# Designing a minibinder against a muconolactone Delta-isomerase family protein

The target was a muconolactone Delta-isomerase family protein from Actinomycetes.

Target sequence: MEFLVRLETQLPATMSPAERNALLERESAQGRELRRDGVIKAIWRLPGRLANVGIWTVDGAEALHSALASLPAWPWMTVTVTTLAAHPLMSDETQQSSPGARPPAEVPQKSACRILPGQSACCDSR

Starting binder sequence: SEEEEEELERLIEELREYAERNGFRFRAERRPVEGEPPEYEIRIVSKDGYSLTFDAANPEMFEDQRALAIDWIERRQ

All structures and changes in binding described here were computed by a model, not measured.

## Strand 3 and the C-terminal loop

The first variant combined Y50W and D55S in strand 3 of the starting binder, which served as the reference. Y50 hydrogen-bonded to the backbone of target Q10 and lay against target W76 and M77, while D55 only grazed target V81 and T82. The pair was predicted to be very harmful. The model could not place the variant reliably. Tryptophan is bulkier than tyrosine and lacks its hydroxyl, which may have mattered, but the two replacements could not be separated.

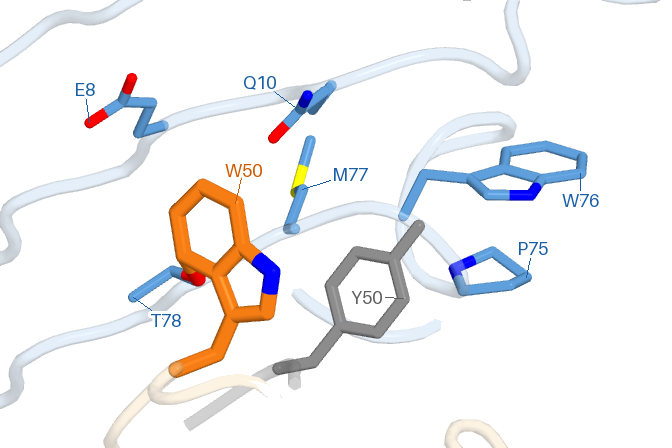
Y50W near target Q10, W76 and M77, with the old side chain gray, the new one orange and target residues blue. The close-ups each come from a single predicted structure, whose polar contacts are dashed; the text counts only contacts that most of the models share.

R76E changed the binder's C-terminal loop, where arginine hydrogen-bonded to the backbone of target P75. This variant was a much poorer predicted binder, and its position on the target was uncertain. A backbone carbonyl needs a hydrogen-bond donor, a role that arginine can fill and negatively charged glutamate cannot, so loss of the donor was a likely cause.

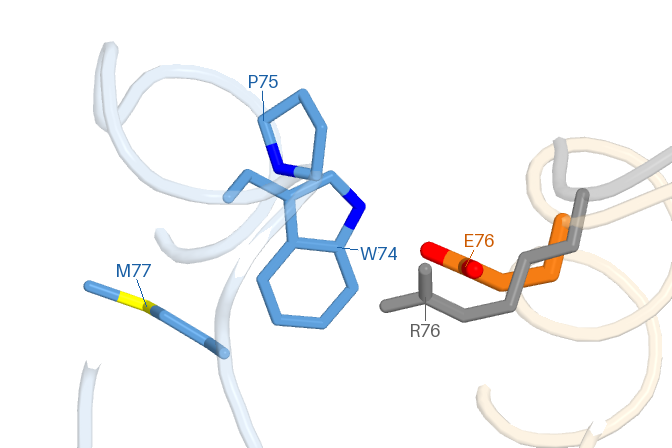
R76E near target W74, P75 and M77, with the variant overlaid on the reference pose.

## Helix 2 and the surrounding positions

D64E and L68V, both in helix 2, came with R76A. In the reference, D64 touched target M1, binder L68 rested against target H65 and L68, and R76 bonded to the target backbone. Together the replacements were predicted to do great harm, and no dependable complex emerged. Alanine removed the loop's donor and valine shortened a hydrophobic contact, either of which could have contributed.

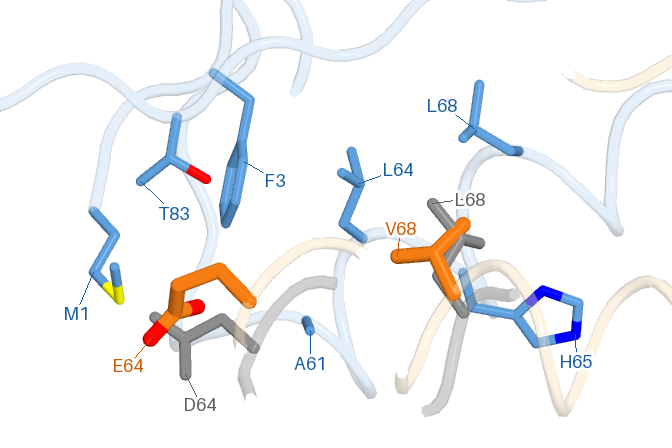
L68V and D64E near target M1, A61, H65 and L68.

L68V appeared again with D55N, replacing the leucine on target H65 and L68 and the aspartate that brushed target V81 and T82. The result was a poorer predicted binder with no trustworthy pose. Valine may have been too short to reach the target helix, although D55N could also have played a part.

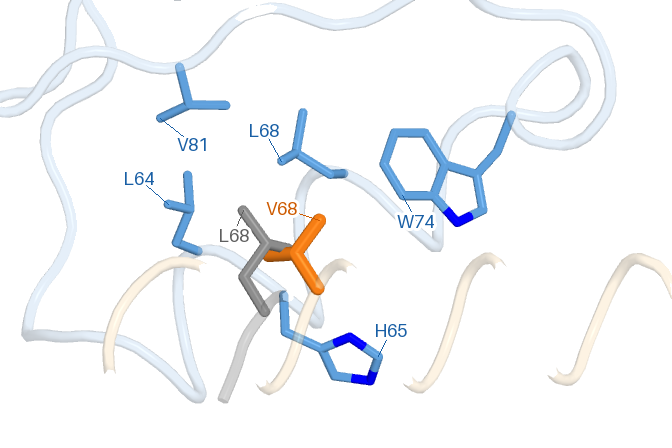
L68V near target L64, H65 and L68.

Y50F and L68I altered the tyrosine bonded to target Q10 and the leucine facing target H65 and L68. The model predicted this combination to be harmful and again left the binder's placement unresolved. Phenylalanine lacks tyrosine's hydroxyl, and isoleucine, like valine, branches close to the backbone. A lost hydrogen bond or a less suitable shape could have been responsible.

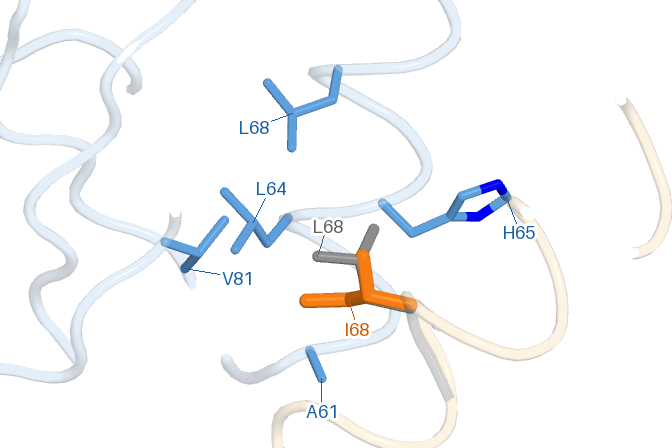
L68I near target L64, H65 and L68, with the variant superimposed on the reference pose.

N58S changed a loop residue with no consistent target contact, and R75N replaced a helix 2 arginine that hydrogen-bonded to target H65. This variant was a better predicted binder and became the reference. S58 stayed clear of the target, while N75 lay against target W74. The binder also shifted: Y50 now pressed on target Q10, D55 met target T82 and bonded to the T83 backbone, and D64 left target M1. The gain may have come from this reseating more than from any one contact.

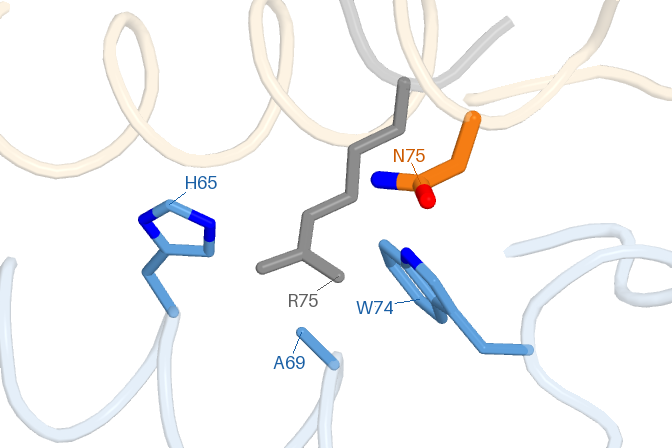
R75N near target H65, A69 and W74.

D64Q and W72F followed, both in helix 2. D64 by then touched target A61, and W72 lay on target W74 while bonding to the M77 backbone. The pair was predicted to be very helpful and was carried forward. Q64 reached target M1, whereas F72 only skimmed target W74 and M77. Binder R76 gained packing and a backbone hydrogen bond at target W74, and A67 met target H65, although Y50, F54 and D55 each lost a packing contact. The smaller ring may have made room for R76, and removing an acid near target E62 may also have helped.

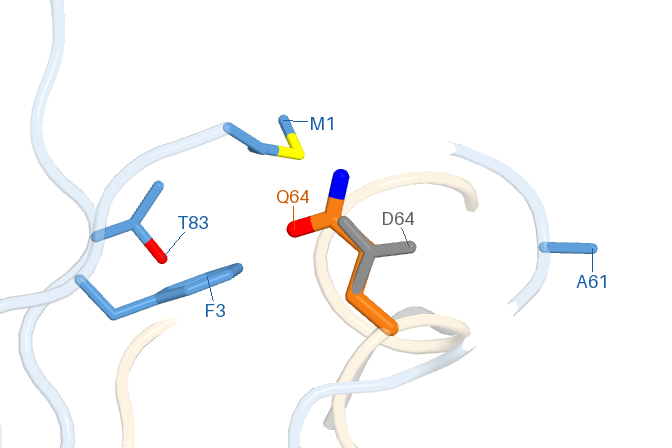
D64Q near target M1, F3 and A61.

The next variant carried Q65W, A67T and R76I. Q65 lightly touched target F3, L64 and V81, and A67 sat against target H65. R76 bonded to the backbone of target W74 and M77 and lay along W74 and P75. These replacements gave a far poorer predicted binder that could not be positioned with confidence. Isoleucine's side chain cannot donate hydrogen bonds, and the extra bulk at 65 and 67 might have added crowding.

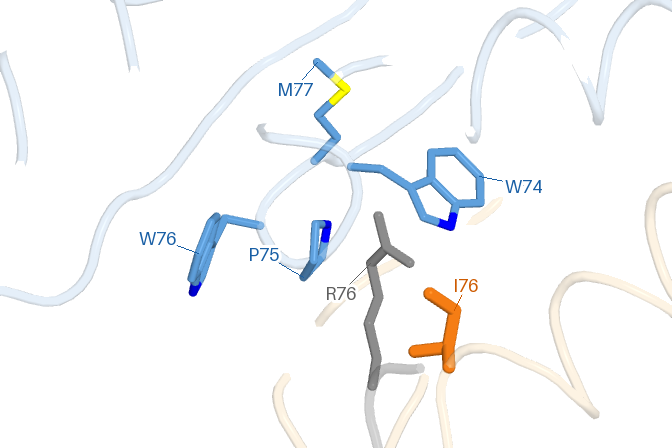
R76I near target W74, P75 and M77.

D48K reversed the charge of a binder loop residue that had no lasting contact with the target. It was predicted to be helpful, and the variant became the reference. K48 made no steady contact either, so the contacts did not explain the gain. A longer-range electrostatic effect was one possibility.

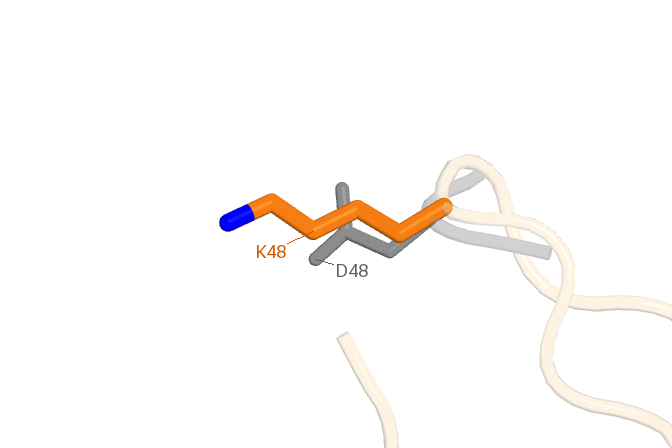
D48K, with no target residue close enough to be drawn.

M61L, Q65F and A67G all fell in helix 2. M61 rested on target T83, Q65 grazed target F3, A61, L64 and V81, and A67 now touched target E62. The variant was a better predicted binder, and all three replacements were kept. L61 remained on T83, F65 settled against F3, A61 and V81, and G67 only brushed target H65. Binder Q64 gained packing and a backbone hydrogen bond at target A61, and R76 added a bond to the target P75 backbone. Phenylalanine plausibly filled a nonpolar patch that glutamine had hardly used, though its share of the gain was not isolated.

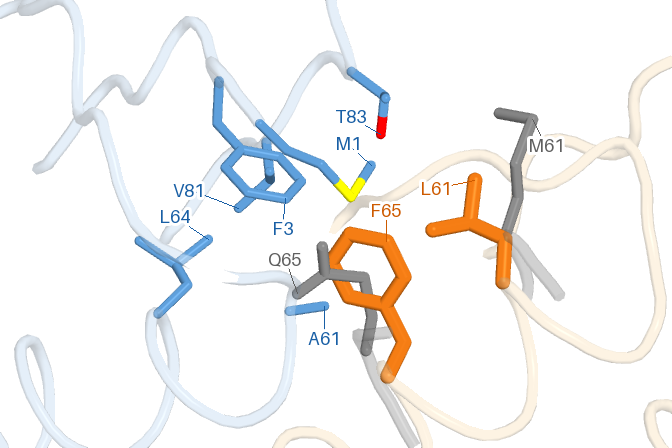
Q65F and M61L near target F3, A61, V81 and T83.

## Contacts around target V79, H65 and W74

L52W in strand 3 was paired with D71S in helix 2. L52 lay on target V79, and D71 both hydrogen-bonded to and rested against target H65 and W74. The predicted effect was very harmful. W52 touched target V81 as well as V79, but S71 kept only its packing on H65, and binder L68 lost touch with target L68. Serine was probably too short to bridge H65 and W74, and the large tryptophan may have pushed the helix away.

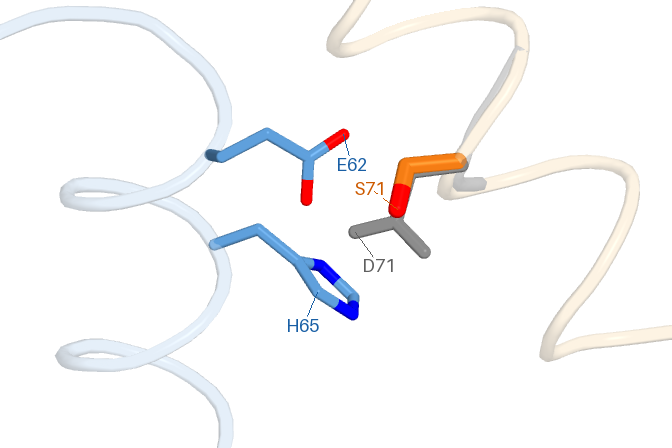
D71S near target E62 and H65, with the reference binder overlaid on the variant's pose.

N75Y and R76Q changed adjacent binder residues. N75 had only fleeting contact with target P75, while R76 bonded to the backbone of target W74, P75 and M77 and packed against the first two. This was a much poorer predicted binder than the reference. Y75 lay against W74, but Q76 retained only the bond to P75. Shorter and uncharged, glutamine probably could not span the same backbone groups, and the tyrosine's new contact did not rescue the variant.

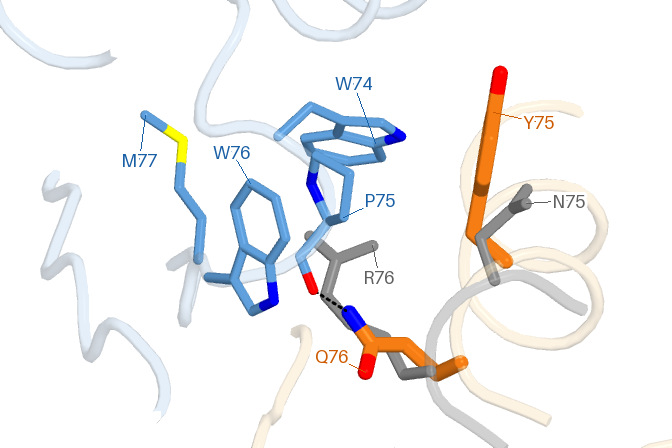
R76Q and N75Y near target W74, P75 and M77.

L52E placed an acid in strand 3, where leucine had covered target V79. The replacement was predicted to be severely harmful, leaving no reliable pose. Burying a charge against valine is costly, and it probably disrupted the pairing of the binder and target strands.

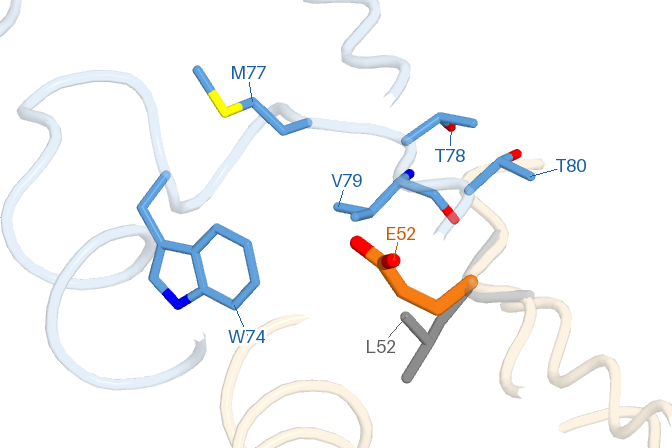
L52E near target M77 and V79, with the variant superimposed on the reference pose.

F65L and F72Y altered two rings on helix 2. F65 contacted target F3, A61 and V81, whereas F72 scarcely reached target M77. A poorer predicted binder resulted. L65 kept only A61. Y72 lay on target W74 and bonded to the M77 backbone, as W72 once had, while R76 lost its bond to target P75. The smaller leucine probably left the nonpolar patch underfilled, and tyrosine may have competed with R76 for the target loop.

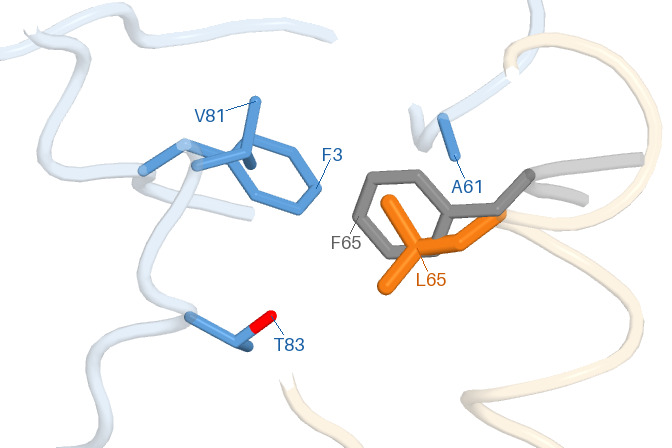
F65L near target F3, A61 and V81.

R76K kept the positive charge of the residue bonded to the backbone of target W74, P75 and M77. It was predicted to be harmful. K76 still bonded to W74 and M77 and touched P75, and binder Q64 gained contact with target E62, but the P75 bond and the packing on W74 were gone. Charge alone appeared insufficient: arginine's flat guanidinium group offers more donors and a broader surface than lysine's amine.

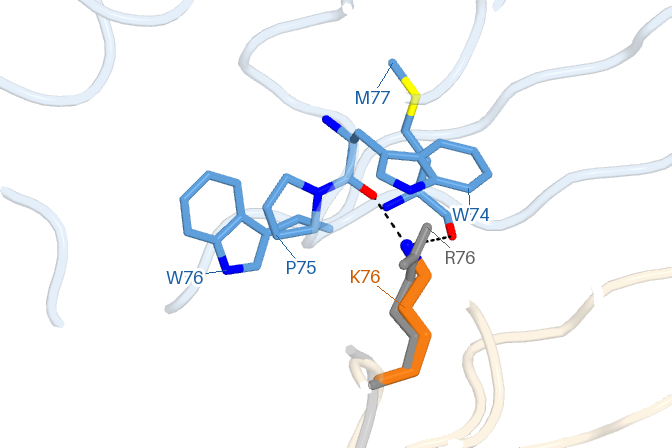
R76K near target W74, P75 and M77.

G67N and D71I changed the helix 2 glycine that skimmed target H65 and the aspartate bonded to target H65 and W74. Great harm was predicted from this pair. N67 formed a hydrogen bond to target E62, and I71 still packed against H65 and W74 but bonded to neither. As with D71S, loss of those bonds was a likely cause, although a larger residue at 67 may also have been unwelcome.

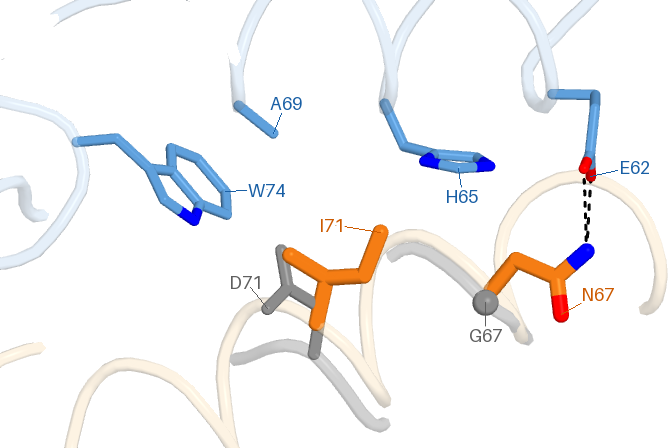
D71I and G67N near target E62, H65 and W74.

E63N replaced a helix 2 residue that hardly touched target E62, and R76M replaced the arginine that held the backbone of target W74, P75 and M77. The variant was a far poorer predicted binder. N63 remained just as marginal, while M76 preserved the packing on W74 and P75 without any hydrogen bonds. This suggested that a long side chain was not enough without donors.

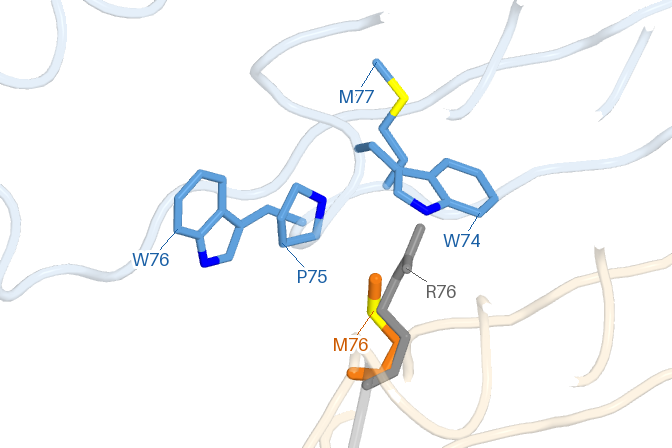
R76M near target W74, P75 and M77.

## What the target wants from a binder

The best design carried D48K, N58S, M61L, D64Q, Q65F, A67G, W72F and R75N. It was a far better predicted binder than the starting design, and its interface was modelled with confidence.

Final binder sequence: SEEEEEELERLIEELREYAERNGFRFRAERRPVEGEPPEYEIRIVSKKGYSLTFDAASPELFEQFRGLAIDFIENRQ

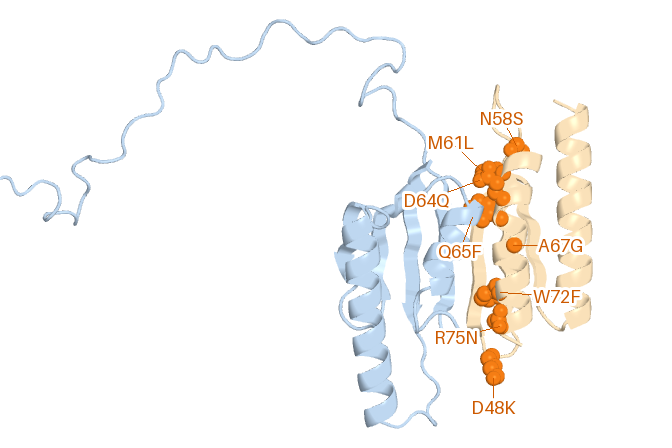
The final complex, with the target pale blue, the binder pale orange and side chains that differ from the start shown as orange spheres.

The predictions favored a binder strand paired with the target's strand, with S51 and T53 making backbone hydrogen bonds to target T78, V79 and V81. Beside them, they favored tyrosine at binder position 50, bonded to the target Q10 backbone, and leucine at 52, covering target V79.

On helix 2, the favored design placed L61 on target T83, Q64 on target A61, F65 against target F3, A61 and V81, and L68 against target H65, L68 and W74. D71 supplied hydrogen bonds to target H65 and W74. These preferences came from combined replacements and were therefore less certain individually. The clearest preference was for arginine at binder position 76, bonded to the backbone of target W74, P75 and M77, where even lysine fell short.

The predictions argued against an acid at binder position 52 or 76 and, more tentatively, against valine or isoleucine at 68 and side chains at 71 that lose the bonds to target H65 and W74.